Researcher: The target is a restriction endonuclease domain-containing protein from the unclassified Parcubacteria group.

Target sequence: MSRRHDQYTIHLMRQGELRTETAAPGGQGMLMRRPSLDLWIHDRVAATVAAQAVGYAAYTNIGGHHSMCLTGSFREVSPDVVICDPESFLVDHVVEVEVEDTIQPDTAQRWLDIARAIQGRGVFWILVQPSAIASARQLCDAAGIAAHIGTWSINGDTITITWPVPLRAAPVRH

Starting binder: MSKELKRALRLFSEFRSEGYDFEEAKAKVREAVKELFPDPEEAERALREALEIIDGGGVVLVFNNPLRRQ

The two are predicted to dock like this:
Amino acid sequence: MSRRHDQYTIHLMRQGELRTETAAPGGQGMLMRRPSLDLWIHDRVAATVAAQAVGYAAYTNIGGHHSMCLTGSFREVSPDVVICDPESFLVDHVVEVEVEDTIQPDTAQRWLDIARAIQGRGVFWILVQPSAIASARQLCDAAGIAAHIGTWSINGDTITITWPVPLRAAPVRH
Amino acid sequence: MSKELKRALRLFSEFRSEGYDFEEAKAKVREAVKELFPDPEEAERALREALEIIDGGGVVLVFNNPLRRQ
Repeated sequence: MSRRHDQYTIHLMRQGELRTETAAPGGQGMLMRRPSLDLWIHDRVAATVAAQAVGYAAYTNIGGHHSMCLTGSFREVSPDVVICDPESFLVDHVVEVEVEDTIQPDTAQRWLDIARAIQGRGVFWILVQPSAIASARQLCDAAGIAAHIGTWSINGDTITITWPVPLRAAPVRH
Repeated sequence: MSKELKRALRLFSEFRSEGYDFEEAKAKVREAVKELFPDPEEAERALREALEIIDGGGVVLVFNNPLRRQ
């Protein structure tokens, strides 16, 4: 008998898009500044996700700070963002943020480890650049990873996160 | 999820965050549940369900502030 995990929904993610105002580091050297700009983008997107988790507890692993992990069946994992029930610390949503244009195969292994740690208890989201959606979906399909693919993008100082439309609204929870 | 089950899961996360290893934290939860829950049948059910969830994964362990107050 399969477990029931469809009772958890992040209400804000249901709307399909959240807007966040951010300030990028100075400079335009995307290729030459990839480590620091990529890190800044990664951490700002993760922080934005955590800030949108109204009604839940949210934790991030950003800025070199290891603030949480998620237990798994044989190893702990440390996703970018975990959203959980504040009363039980049981996972509700997990978000990984990918900033690279080309997603490497070992990244898919990390996604698989996270998906296994959730074991259908929560919802797994992967946020990529719009240009990487097809690659991310292909990797998830090939590895059998149940995750929703969303995007982040930058226009000037504004980071925009786009979530896929939720499949359903959360039922009234008792 | 029962209030007792939620509390048992939270205790596990809190013990793990205090530095007890996986098996030590489970033992601490077992002891705490016996003392904290007034109905022994509910306590035993909650403990059994919590240990099953704990062994299956999906529990968040928070660092740098191991005692989260409600």

Modeller: Every structure and outcome here is computed, with effects judged from a predicted interface rather than measured.

Researcher: The first step is G57Y, in a binder loop. What happens?

Modeller: Predicted binding is unchanged. The glycine backbone hydrogen-bonds to target R121, whereas tyrosine leans against that residue. Binder F22 gains contact with target G72 and S73, but binder G58 and V59 lose hydrogen bonds to target T71. The gains and losses may cancel, and the starting design remains the baseline.

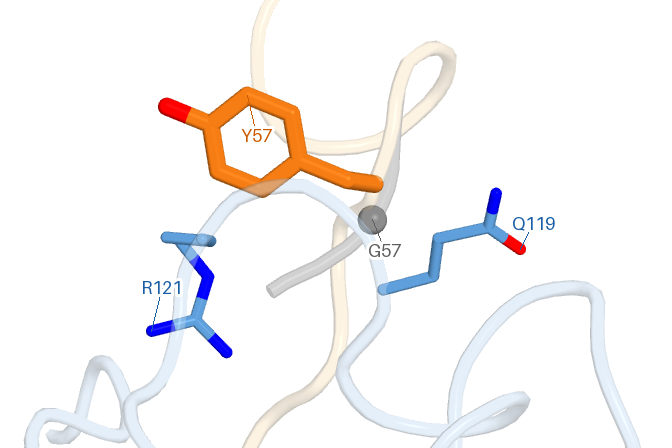
G57Y near target Q119 and R121, with the old binder overlaid on the new pose: old side chain gray, new orange, target residues blue. The close-ups each come from a single predicted structure, whose polar contacts are dashed; the text follows the consensus of the predictions, so the two can differ.

Researcher: What about R10Q, in the binder's first helix?

Modeller: The variant is predicted to bind more weakly, so it is dropped. Arginine only grazes the target loop from P86 to F89, and glutamine no longer reaches P86. Binder K6 also stops resting against target E87. Removing a positive charge beside this acidic loop may be the cost.

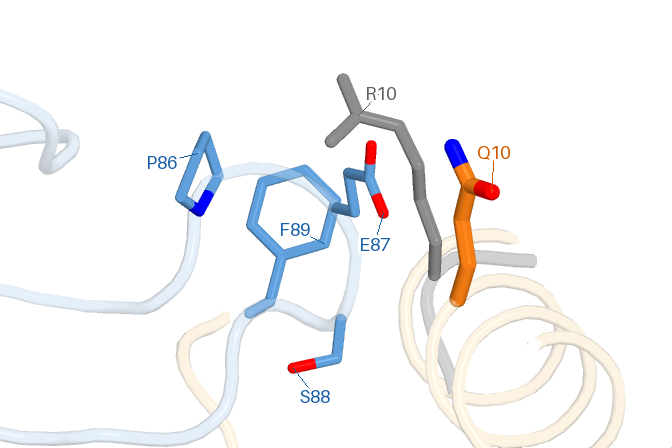
R10Q beside target P86, E87, S88 and F89.

Researcher: And R10K at the same position?

Modeller: Predicted binding is improved, and R10K enters the baseline. Where arginine skims the loop, lysine settles against target E87, S88 and F89 and hydrogen-bonds to the backbone of P86. It keeps the charge, and its smaller tip probably fits the loop better.

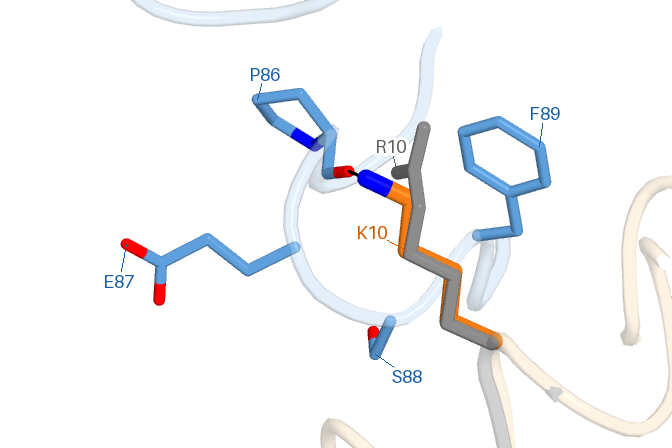
R10K beside target P86, E87, S88 and F89.

Researcher: How does S13A fare, a turn further along?

Modeller: It is less likely to bind, by the model, so serine stays. Both residues touch target F89, but with alanine, binder K10 loses its bond to target P86 and binder V62 leaves F89. The hydroxyl may help indirectly, by positioning its neighbours.

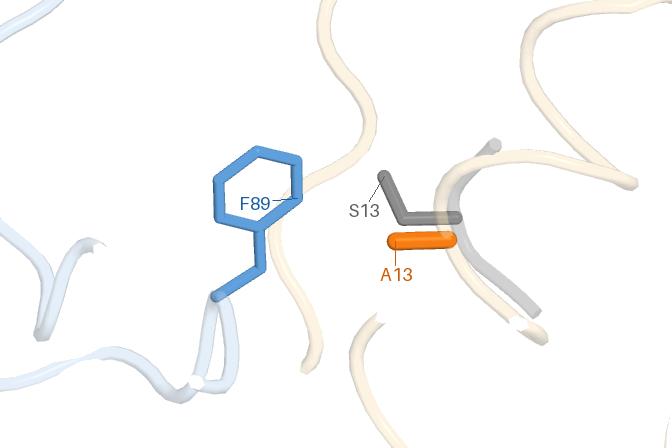
S13A next to target F89.

Researcher: What does L61F do in the binder's strand?

Modeller: It makes no difference to predicted binding and is not kept. Phenylalanine retains leucine's backbone pairing with target C69 and its contact with T71, and also reaches E76. Binder F12 and R16 engage target T71, but binder K10 and G58 lose hydrogen bonds, which looks like an even trade.

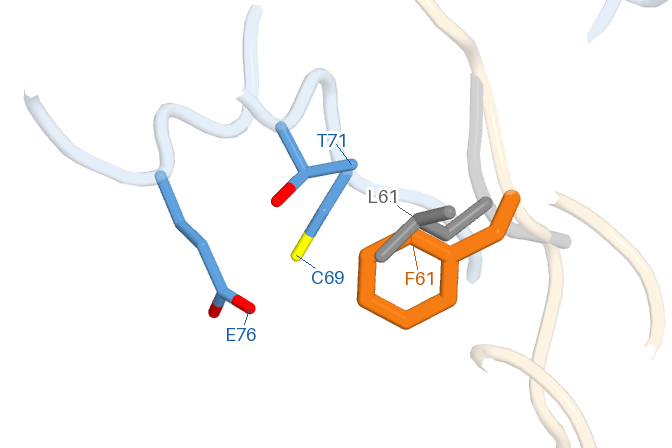
L61F with target C69, T71 and E76.

Researcher: And its neighbour, V62A?

Modeller: This design is predicted to bind much more tightly and becomes the baseline. Valine lies against target Y59 and F89. With alanine the pose shifts, and position 62 instead pairs its backbone with target C69 and touches T71.

The strand appears to slip by one residue. Binder V60 now pairs with target T71, while binder L61 pairs with F89 and nestles among target Y59, M68, V82 and C84. Binder R16 gains a hydrogen bond to T71, although K10 loses its bond to target P86. I infer that the small side chain favors an alignment that seats leucine in this hydrophobic patch.

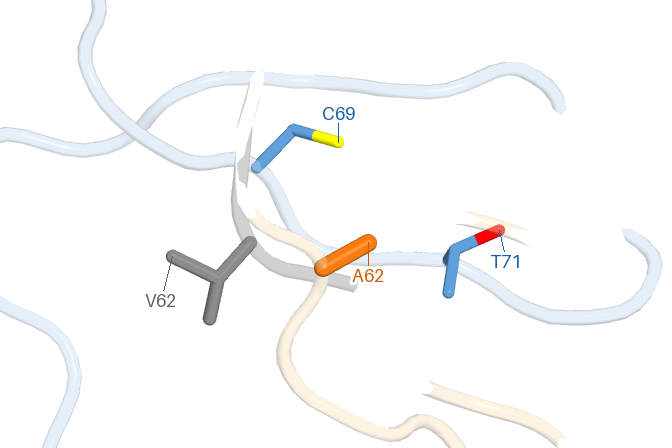
V62A with target C69 and T71, the old binder overlaid on the new pose.

Researcher: What comes of I53D, in the binder's third helix?

Modeller: Predicted binding is sharply reduced, and the edit is discarded. Isoleucine only brushes target L90 and R121. Aspartate forms a salt bridge with R121, while the one between binder R68 and target E76 disappears. Putting a charge where a hydrophobic residue may support the binder's fold could cost more than the new bridge returns.

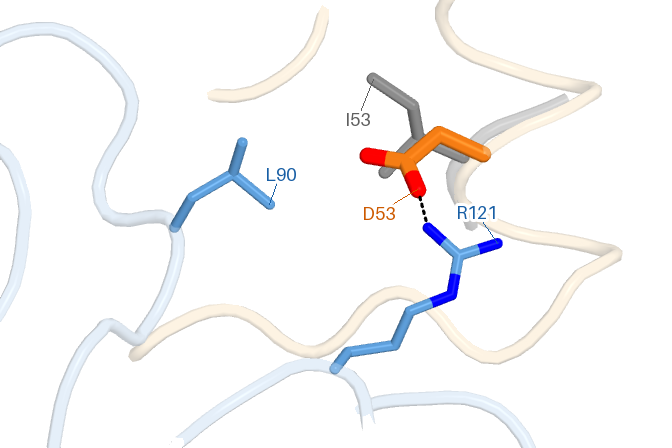
I53D near target L90 and R121.

Researcher: Back in the strand, what about V60D?

Modeller: The model makes binding far less likely, so the baseline stands. Valine pairs with target T71 and lies against F89 and L90. The aspartate variant has no reliable placement, so its contacts cannot be read. A charge probably suits these nonpolar neighbours badly, and aspartate is also a poor strand former.

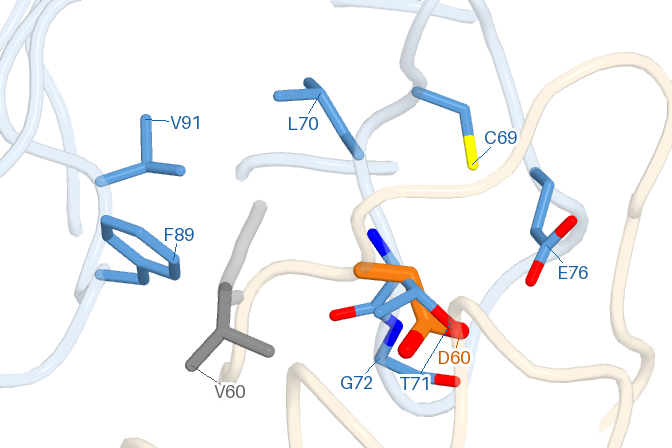
V60D overlaid on the earlier pose, with target residues including T71, F89 and V91.

Researcher: What if position 53 takes I53V?

Modeller: Predicted binding stays level, and isoleucine is retained. Valine still grazes target L90 but falls short of R121. Taken with I53D, this suggests that nonpolar character matters more here than reaching the arginine.

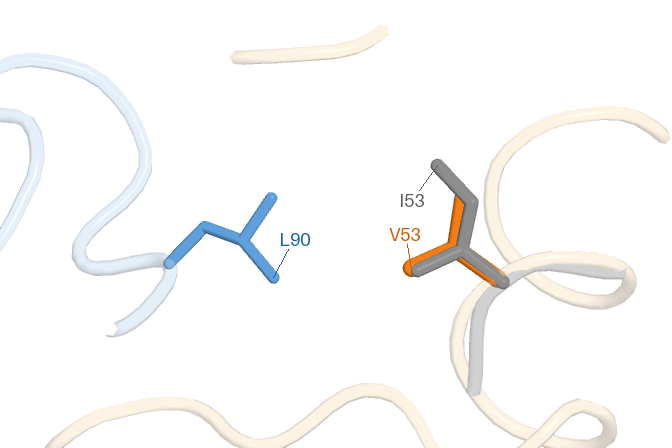
I53V near target L90, the old binder overlaid on the new pose.

Researcher: And if position 60 takes V60F?

Modeller: Tighter binding is predicted, and V60F joins R10K and V62A in the baseline. Phenylalanine keeps the pairing with target T71 and the contact with L90, though not with F89. Binder K10 regains its bond to target P86 and its contact with E87, and binder V59 moves from target T71 to L70. The ring may seat the strand and helix better together.

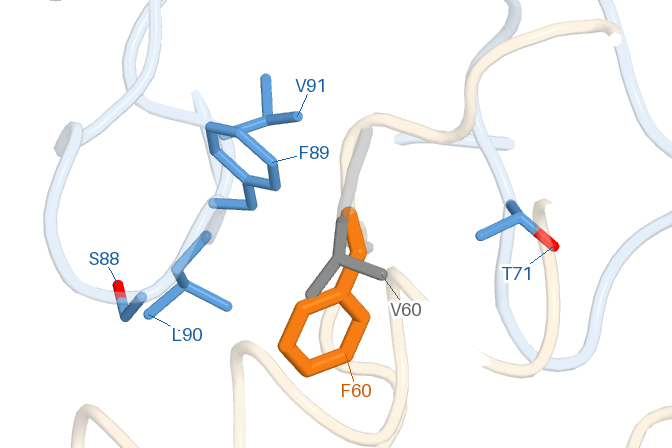
V60F with target T71, S88, F89, L90 and V91.

Researcher: What does R69V do in the binder's tail?

Modeller: Predicted binding holds steady. Neither residue makes lasting contact with the target, which probably explains the indifference. The baseline keeps arginine.

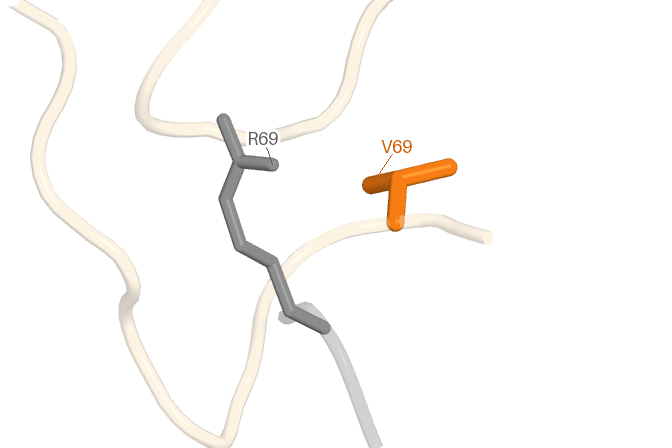
R69V, with the old binder overlaid on the new pose and no target residue close enough to draw.

Researcher: How about F22M, in the binder's second helix?

Modeller: The variant is about as likely to bind, by the model, and is not adopted. Phenylalanine covers target G72 and S73, while methionine touches only G72. The S73 contact seems dispensable.

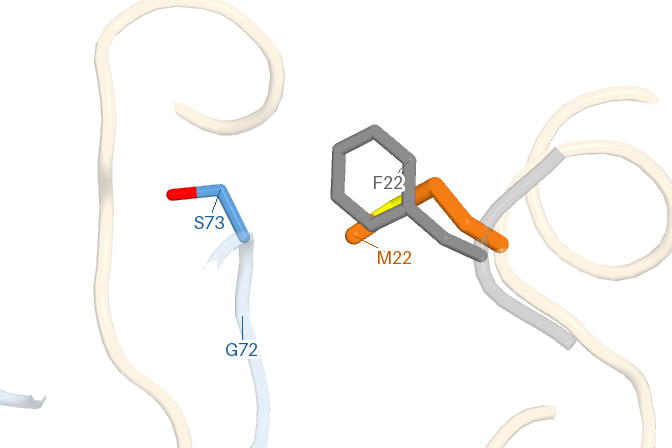
F22M beside target G72 and S73.

Researcher: And K6R, in the first helix?

Modeller: It leaves predicted binding where it was, so lysine stays. Lysine forms salt bridges with target D85 and E87. Arginine keeps the bridge to D85 and still lies along E87 and S88, while binder F60 picks up target F89. The bridge to E87 appears to add little.

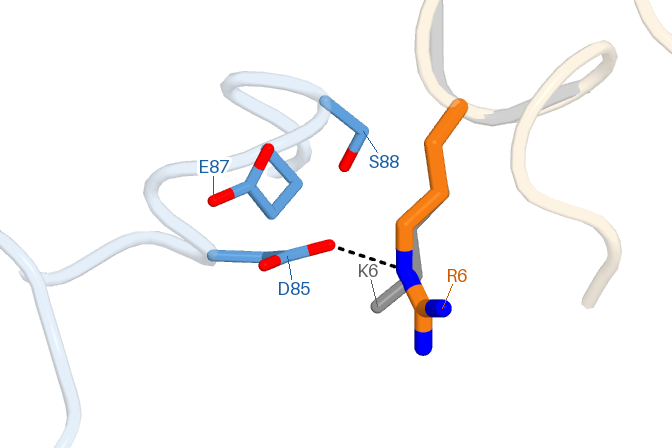
K6R with target D85, E87 and S88.

Researcher: What happens with F60Y?

Modeller: Much weaker binding is predicted, and phenylalanine remains. Tyrosine keeps the same pairing with target T71 and contact with L90, and binder L9 even gains contact with L90. The contacts don't explain the drop. One possibility is that the added hydroxyl is crowded, or buried without a partner.

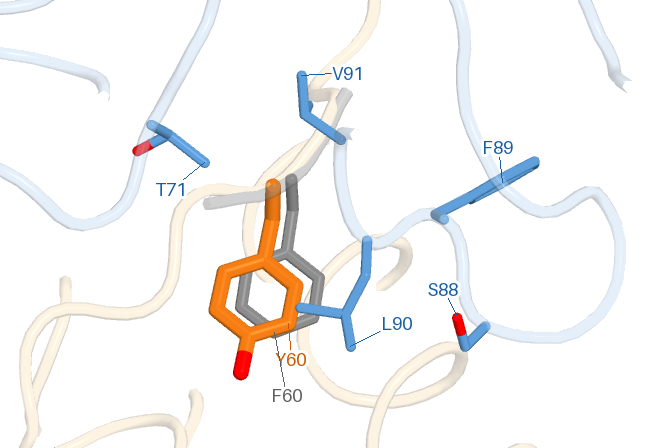
F60Y with target T71, S88, F89, L90 and V91.

Researcher: What about L61Q?

Modeller: Predicted binding is essentially unchanged, and the baseline keeps leucine. Glutamine preserves the backbone pairing with target F89 and still touches target Y59, V82 and C84, but no longer nestles against M68 or F89. Binder L9 and V59 gain contacts with target L90 and F74, respectively, which may compensate. The strand's alignment may matter more than having leucine in particular.

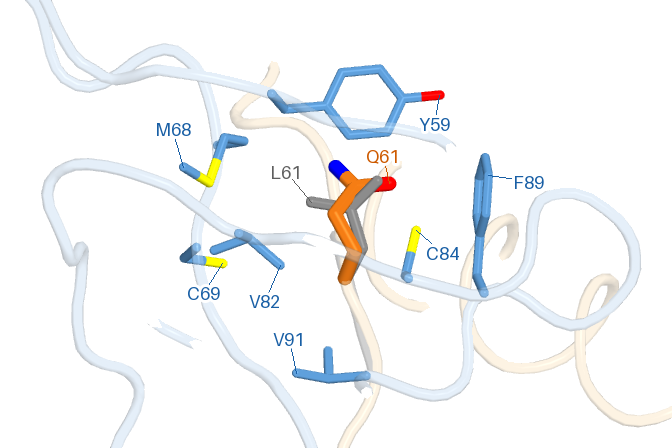
L61Q among target Y59, M68, C69, V82, C84, F89 and V91.

Researcher: And the charge reversal K6E?

Modeller: The model sees no real change in binding, and the edit is not carried forward. Glutamate replaces the salt bridges with a like charge near target D85 and E87, yet still rests against E87 and S88. Binder F60 again picks up target F89. Those bridges may be too exposed to water to contribute much.

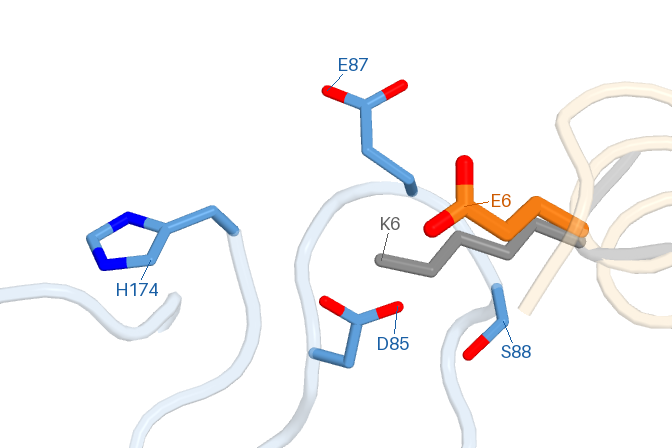
K6E with target D85, E87, S88 and H174.

Researcher: Which design comes out best overall?

Modeller: R10K+V60F+V62A, which is predicted to bind far more tightly than the start, with a confidently modelled interface.

Final binder: MSKELKRALKLFSEFRSEGYDFEEAKAKVREAVKELFPDPEEAERALREALEIIDGGGVFLAFNNPLRRQ

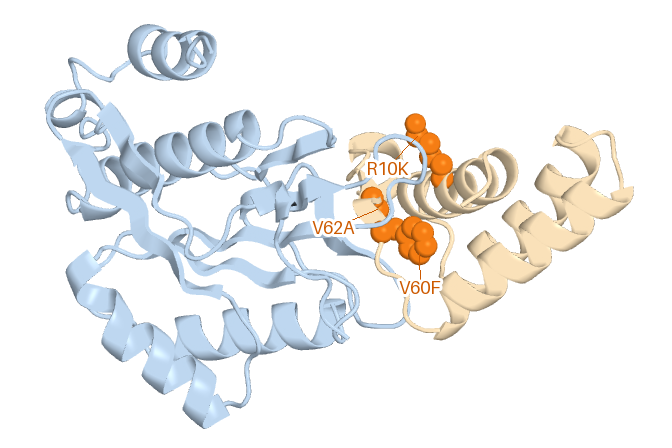
The final complex, target pale blue and binder pale orange, with side chains that differ from the start as orange spheres.

Researcher: So what does this target want from a binder?

Modeller: The predictions favor a binder strand at positions 59 to 64, pairing with target S67, C69 and T71 on one side and F89 and V91 on the other. They prefer a small alanine at binder position 62 and phenylalanine at 60, against target L90. Binder L61 occupies the hydrophobic patch around target Y59, V82 and C84, though glutamine is tolerated.

In the binder's first helix, they favor lysine at 10, reaching the target's P86 backbone, and serine at 13 beside target F89. Binder position 53 does best with a nonpolar residue, while 6, 22 and 69 accept the substitutions tried.

The edits to avoid are aspartate at 53 or 60, tyrosine at 60, glutamine at 10 and alanine at 13. Strand alignment and close fit seem to count for more in these predictions than added salt bridges.